Side-chain preferences at a minibinder interface

The target is the DNA primase/polymerase bifunctional N-terminal domain-containing protein from an unclassified Methanothrix.

Target sequence, possibly a single domain: MFSPESIPFELKALDQWCVYRLEEINGQRTKVPYQLNGQRASSTDPKTWTSFNAALAAYQDLEGYDGICVMLTVENGIVFIDLDDSMEDDGTIKPWALEIVKNFNSYTERSQSGRGLHILIRATKPGPRCRSSKYPHPIEIYSHFRQCCLTGDLVVF

Starting minibinder, 87 residues: MKLKENAESAFVEGKKLILIVLIGAIPITIEVKVKEEDIEKYKKLVEKYNAEDISIDLNDEKLKVTFGKDEIVEFPAEDWSVNIEPL

Predicted complex (target, then binder):
């Protein structure tokens, strides 16, 4: 359930927000970000971003948007971890994902579809980047040039 | 932060013991400040043991590092840091 009050202040304070629509592009549902003037927004163009309160008000008060997203930049030090297919049909967290959530012990929310989880952390120092092609579960990690479509649907663990 | 994992890699850089662990393929770096007199000790330990034989048990109070079976070192919270923090 969309619960914007649960979104961390560290994110709300960034003037890096947009609304988005779910659109079918090449047969796939895609979250497409928009400026409040109706033009597309870009994860690489700060002039297309707005405040949390303005994006939230647009989503809540206007029709045609499916949620809000925050854009990440290198300067913020925020890392977004997307645990795809991490939820059982009964709304419980799959064991592999629960271990990760508990280990990070950080802001964690259910994705818009309810099938995944988002974990947000702050990176205090650069570390080696690592992608594991052999990890059997779909995990994506983003630190910049990426929209993070947040729900505030807080996971308590 | 709480974790109990084997190291993905471990090395000495200056006066620091650097430990890298994976949480579900996500690399986390733990930096440990070590005494100048112990630098060579840790260089030898990380050279002697493969990362998979270095176990790390971390909680909010302390970091315990076990090299092999029985070479155990504990560090209080003020001696180490993790490259991430929760939101």
């Amino acid at each position: 359930m969309f619960s914007p009050e649960s979104i961390p202040f560290e994110l709300k304070a960034l003037d890096q927000w947009c609304v988005y629509r779910l659109e079918e592009i090449n047969g796939q549902r895609t979250k497409v970000p928009y400026q409040l003037n109706g033009q597309r927004a870009s994860s690489t163009d700060p002039k297309t971003w707005t405040s949390f309160n303005a994006a939230l008000a647009a989503y809540q008060d206007l029709e045609g948007y499916d949620g809000i997203c925050v854009m990440l930049t290198v300067e913020n030090g925020i890392v977004f971890i997307d645990l795809d297919d991490s939820m059982e049909d009964d709304g419980t967290i799959k064991p592999w994902a629960l271990e990760i959530v508990k280990n990070f012990n950080s802001y964690t929310e259910r994705s818009q579809s309810g099938r995944g989880l988002h974990i947000l952390i702050r990176a205090t120092k650069p570390g080696p980047r690592c992608r594991s092609s052999k990890y059997p579960h779909p995990i994506e990690i983003y630190s910049h040039f990426r929209q993070c479509c947040l729900t505030g649907d807080l996971v308590v663990f | 932060m709480k974790l109990k994992e084997n190291a993905e890699s471990a090395f000495v850089e200056g006066k620091k013991l650097i430990l890298i662990v994976l949480i579900g393929a996500i690399p986390i770096t733990i930096e440990v400040k070590v005494k100048e007199e112990d630098i060579e000790k840790y260089k030898k330990l990380v050279e002697k043991y493969n990362a998979e034989d270095i176990s790390i048990d971390l909680n909010d109070e302390k970091l315990k590092v076990t090299f092999g079976k029985d070479e155990i070192v504990e560090f209080p919270a003020e001696d180490w840091s993790v490259n991430i923090e929760p939101l």

All structures and binding outcomes described here come from computation, with no experimental measurement behind them.

The first design, I26F+P27F, decreases predicted affinity. In the starting binder, strand residue I26 lies against target I81, F104 and I141, and P27 meets target C130. Two aromatic rings may be too bulky here, although the variant cannot be placed reliably enough to tell. The starting binder remains the parent sequence, the best so far and the basis for the next comparison.

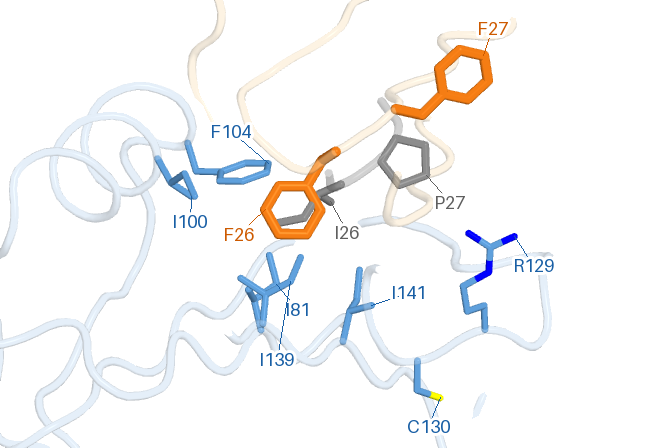
I26F+P27F near target I81, F104, C130 and I141, with old side chains gray, new ones orange and target residues blue. In every panel, a dashed line is a polar contact in that particular model; a bond that most other predictions lack is treated as absent in the text.

With A25V+I84R+E85Q, predicted affinity decreases sharply. In the parent, A25 touches target Y135, I84 rests on target F104 and I121, and E85 forms a salt bridge with target R122. The variant's binding mode is uncertain, but bringing a charged arginine to a hydrophobic patch is a plausible cost.

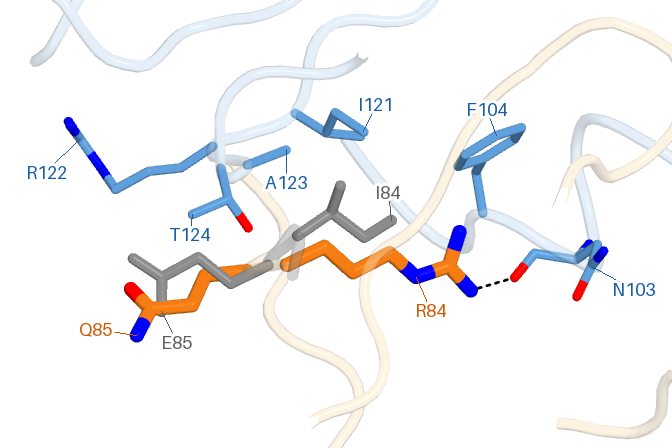
I84R+E85Q beside target F104, I121 and R122.

I26V+I84L+P86Y+L87M also produces a large decrease in predicted affinity. It alters both I26 and I84, which contact target F104, along with P86 beside target S106 and L87 against target I78, L120 and I121. No dependable complex emerges, suggesting that hydrophobic character alone does not preserve the fit.

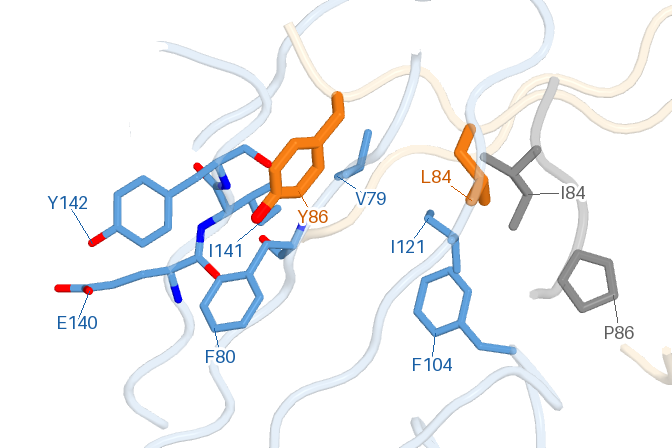
I84L+P86Y near target F104, I121 and I141, with the binders superposed.

K2N+L87D increases predicted affinity substantially and becomes the parent sequence. The binder shifts on the target: whereas L87 lay among largely hydrophobic residues, D87 hydrogen-bonds to target S132 and forms a salt bridge with target K134. K2 only grazed target N103, but N2 makes a backbone hydrogen bond with it and contacts target N105. Binder M1 gains a backbone bond to target F104, and I26 exchanges target I81, F104 and I141 for I100 and Y135. The carboxylate may anchor this new arrangement, though the two substitutions are not tested separately.

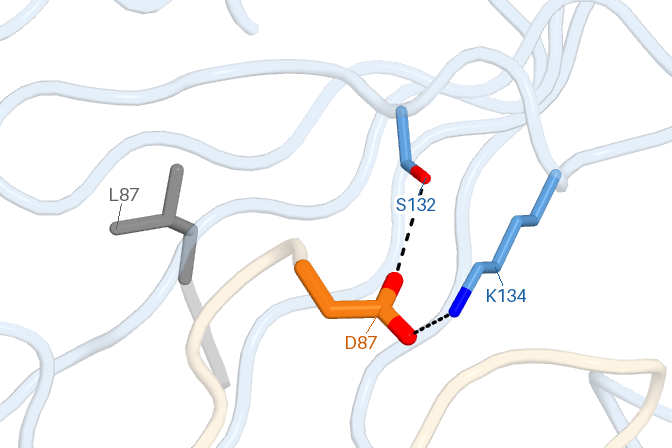
L87D beside target S132 and K134, with the binders superposed.

For E5Y+I26T+I84L+D87L, predicted affinity decreases steeply, and no reliable placement is found. Leucine cannot reproduce the salt bridge from D87 to target K134, and threonine offers less hydrophobic surface than I26 to target I100, Y135 and I139. Either could contribute, as could reshaping I84 against target F104 and I141.

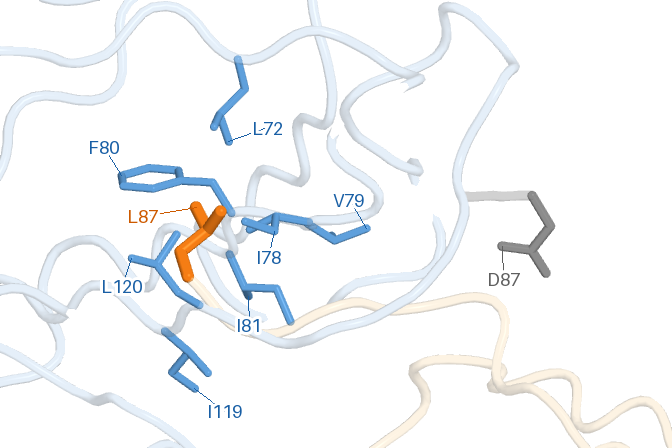
D87L near target I78, V79 and L120, with the binders superposed.

E5F+E8K+E47K+N83L increases predicted affinity, and all four substitutions are carried forward. F5 rests against target N103, which E5 scarcely reached, while binder positions 8 and 47 make no persistent target contact. L83 gives up the hydrogen bonds of N83 to target T124 and only brushes T124 and P126. Meanwhile, the backbone bond of binder N2 moves from target N103 to N105. Better packing at position 5 or reduced negative charge may help, but the contacts do not single out a cause.

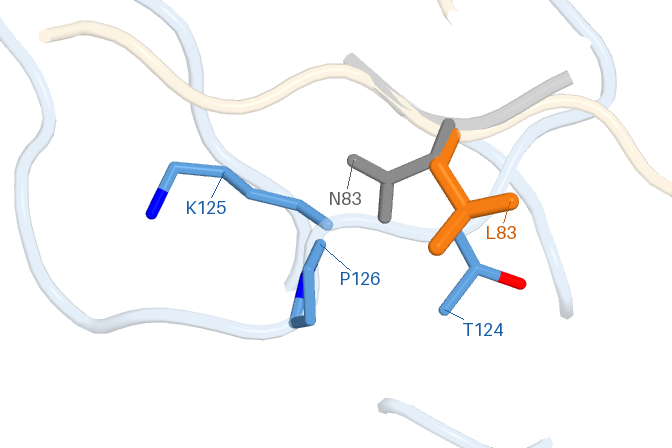
N83L beside target T124, K125 and P126.

I26F+E85L causes a marked decrease in predicted affinity. E85 formed a salt bridge with target K125 and hydrogen bonds to the backbone of target G127 and R129, whereas L85 merely touches target P126. F26 contacts target I141 in place of I100, Y135 and I139. Both the lost polar bonds and a poorly accommodated ring are plausible causes.

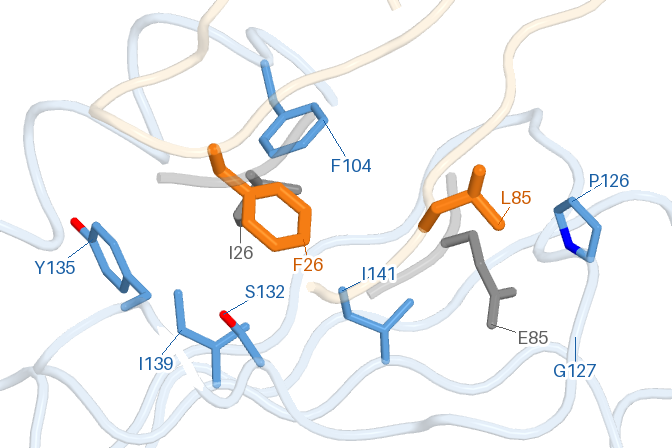
I26F+E85L near target P126, G127, Y135 and I141.

With P27Y+V82D+E85F+P86L, predicted affinity again decreases greatly. D82 lacks the backbone bond that V82 made with target T124, F85 cannot supply the polar interactions of glutamate, and L86 loses proline's backbone bond to target R129. Y27 finds no lasting partner. The binder's C-terminal segment still touches the target, but apparently without enough of its hydrogen bonding.

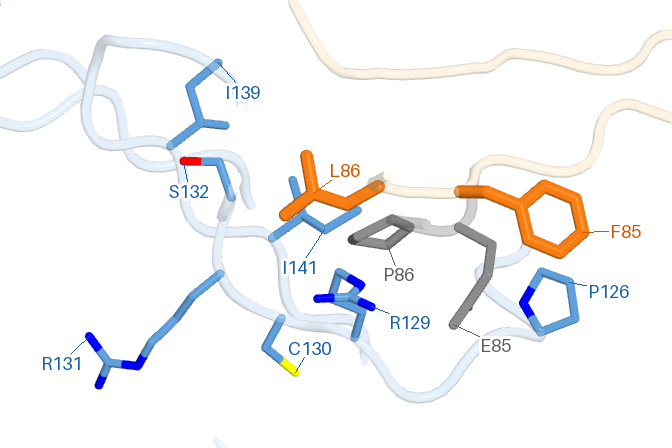
E85F+P86L near target P126, R129, C130 and I141.

F5E+D87L, which restores two starting residues, strongly decreases predicted affinity and leaves the binding mode unresolved. It removes both the ring that lay against target N103 and the carboxylate paired with target K134. The result is consistent with at least one of these contacts being important.

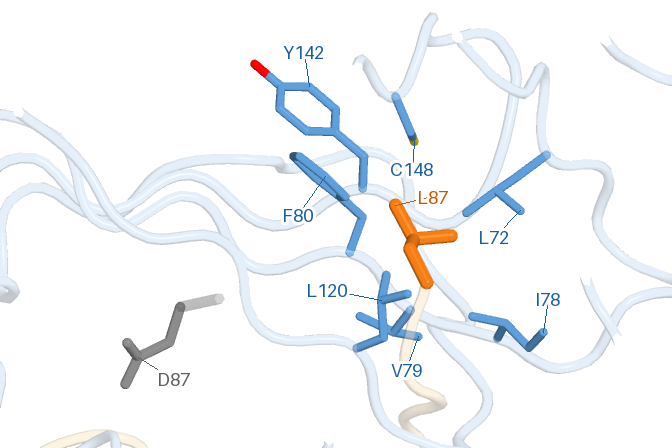
D87L near target I78, F80 and L120, with the binders superposed.

For N2Y+F5H+E85Q, predicted affinity increases, giving a new parent sequence. Y2 keeps the backbone pairing with target N105, and H5 maintains a ring against target N103. Q85 forgoes the salt bridge to target K125 but still hydrogen-bonds to the backbone of target G127 and R129, while binder I84 gains contact with target I81. Position 85 therefore seems to need hydrogen-bonding capacity more than charge, although the gain cannot be assigned to one substitution.

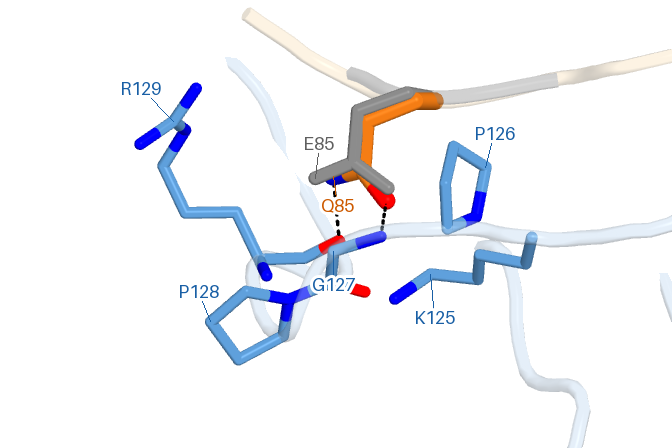
E85Q along target residues K125 to R129.

I84M+P86L decreases predicted affinity considerably. M84 retains the contacts of I84 with target V79, I81, I121 and I141 and adds target F104 and A123. However, L86 loses the bond to target R129 and the contact with target Y135, and binder Y2 loses its bonds to target N105. Broader packing at one position apparently does not offset these losses.

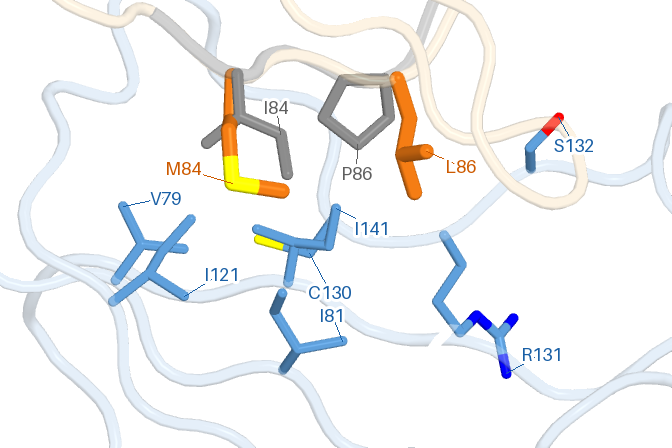
I84M+P86L among target V79, I81, I121, C130 and I141.

M1L+I28E+D60Q brings a large decrease in predicted affinity, with no trustworthy model of the complex. In the parent, M1 and I28 both contact target F104, whereas D60 hardly reaches target R122. Placing a carboxylate against the phenylalanine is the likeliest liability, though it is not isolated.

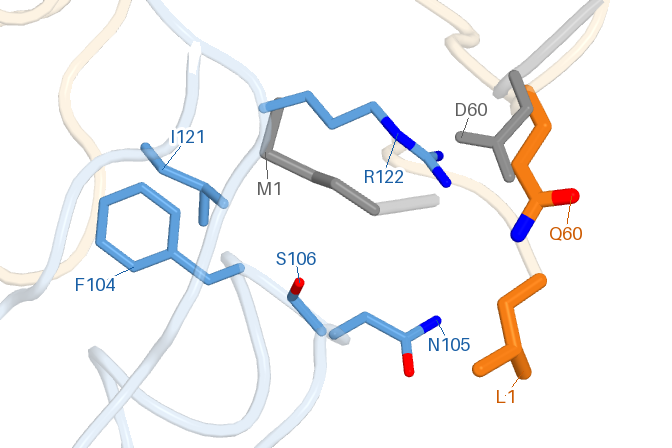
M1L+D60Q near target F104, I121 and R122, with the binders superposed.

With Y2K+P86K+D87L, predicted affinity decreases sharply and the binder has no well-defined placement. P86 had fitted against target R129, C130, R131, Y135 and I141, with D87 engaging target S132 and K134. Adding a lysine while removing an acid probably makes the binder's tail a poor match for this basic loop.

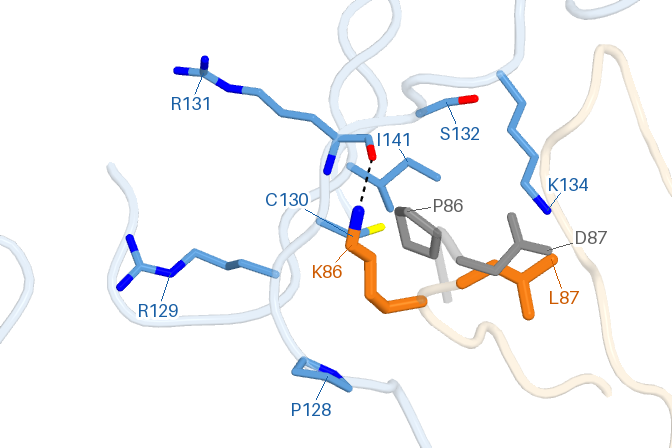
P86K+D87L near target R129, R131, S132 and K134.

L83G+I84M likewise decreases predicted affinity by a wide margin. In the parent, L83 lies against target T124, and the backbone of I84 hydrogen-bonds to the same residue. The new contacts are uncertain, but glycine and methionine are both more flexible than the residues they replace and may loosen this pairing.

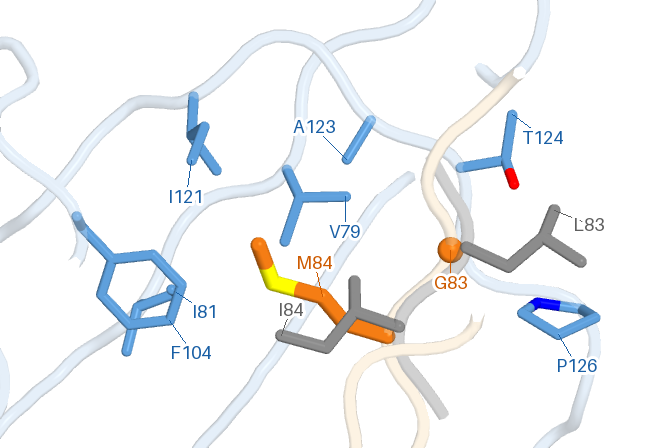
L83G+I84M near target V79, I81, I121 and T124.

M1F+L83F gives a pronounced decrease in predicted affinity. F1 contacts target F104 and I121 just as methionine did, and F83 keeps target T124 while adding P126. Elsewhere, binder Y2 loses a hydrogen bond to target N105, and I26 leaves target Y135. These modest changes do not readily explain the size of the effect.

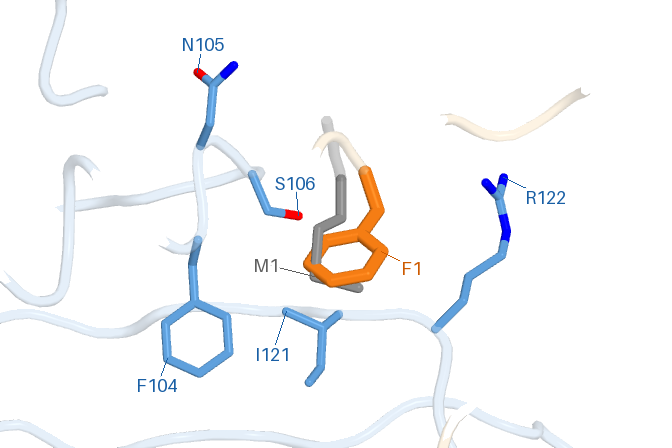
M1F beside target F104, N105 and I121.

For L83S+Q85E+P86K, predicted affinity decreases heavily, and no convincing complex is obtained. Glutamate at position 85 was accommodated in earlier parents. Suspicion thus falls more on serine, which offers target T124 less surface than leucine, and on lysine, which puts positive charge where proline met target R129 and R131.

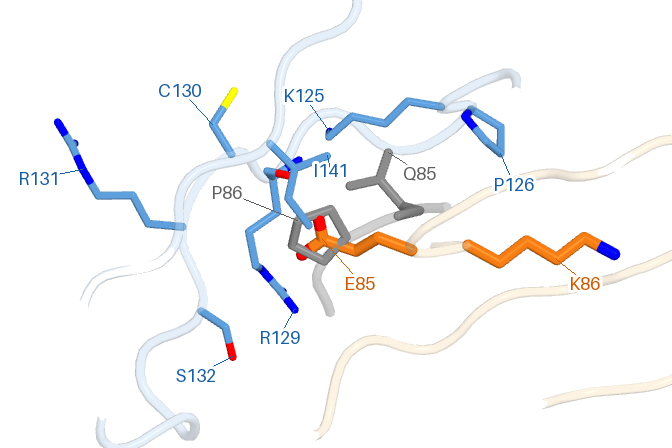
Q85E+P86K near target K125, R129 and R131.

L3H+K4L+P86N+D87V decreases predicted affinity substantially. New interactions do form: H3 touches target N105, N86 hydrogen-bonds to the backbone of target C130 and I139, and V87 pairs with the backbone of target K134. L4 has no steady partner. These gains seem insufficient to replace proline's packing, the D87 salt bridge and the lost contact between binder M1 and target F104.

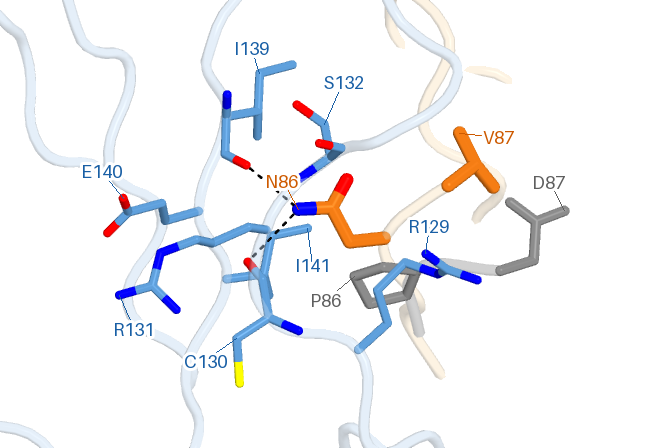
P86N+D87V near target C130, S132, I139 and I141.

With D60Q+P86M+D87S, the decrease in predicted affinity is again large. Q60 makes no lasting target contact. M86 covers much of proline's site but loses target Y135 and the bond to target R129, while S87 reaches target S132 through a backbone bond but cannot form the salt bridge with K134. Loss of rigidity, charge or both may be responsible.

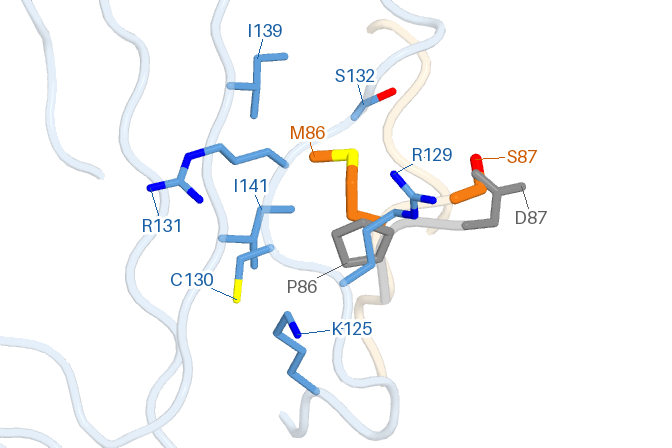
P86M+D87S near target R129, C130, S132 and I141.

The best design overall is the one produced by N2Y+F5H+E85Q. It differs from the start by K2Y+E5H+E8K+E47K+N83L+E85Q+L87D, and has a confidently modelled interface and much higher predicted affinity.

Final sequence: MYLKHNAKSAFVEGKKLILIVLIGAIPITIEVKVKEEDIEKYKKLVKKYNAEDISIDLNDEKLKVTFGKDEIVEFPAEDWSVLIQPD

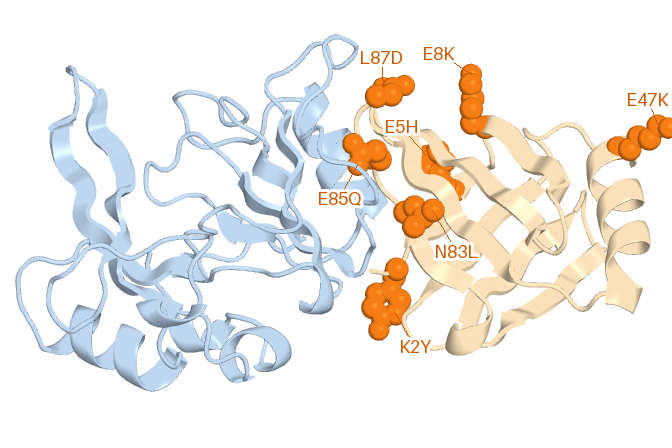
The final complex, with the target pale blue, the binder pale orange and side chains that differ from the start shown as orange spheres.

The predictions favor a binder that covers the target's hydrophobic patch with aliphatic side chains and follows the adjoining loop with hydrogen bonds. Binder M1, I23, I26 and I28 gather around target F104, while I84 fits against target V79, I81, I121 and I141. The backbones of binder V82 and I84 pair with target T124. Beyond them, the preferred tail has a hydrogen-bonding side chain such as glutamine at 85 for the backbone of target G127 and R129, proline at 86, and aspartate at 87 for target S132 and K134. Near the binder's N terminus, the predictions favor backbone pairing from position 2 to target N105 and a ring at position 5 against target N103.

They disfavor designs with phenylalanine at binder position 26, charge at 28 or 84, a hydrophobic residue at 85, or any tested replacement of P86 or D87. Because every design combines substitutions, these preferences are inferences, but together they suggest that predicted affinity depends more on preserving shape and polar anchoring than on adding hydrophobic bulk.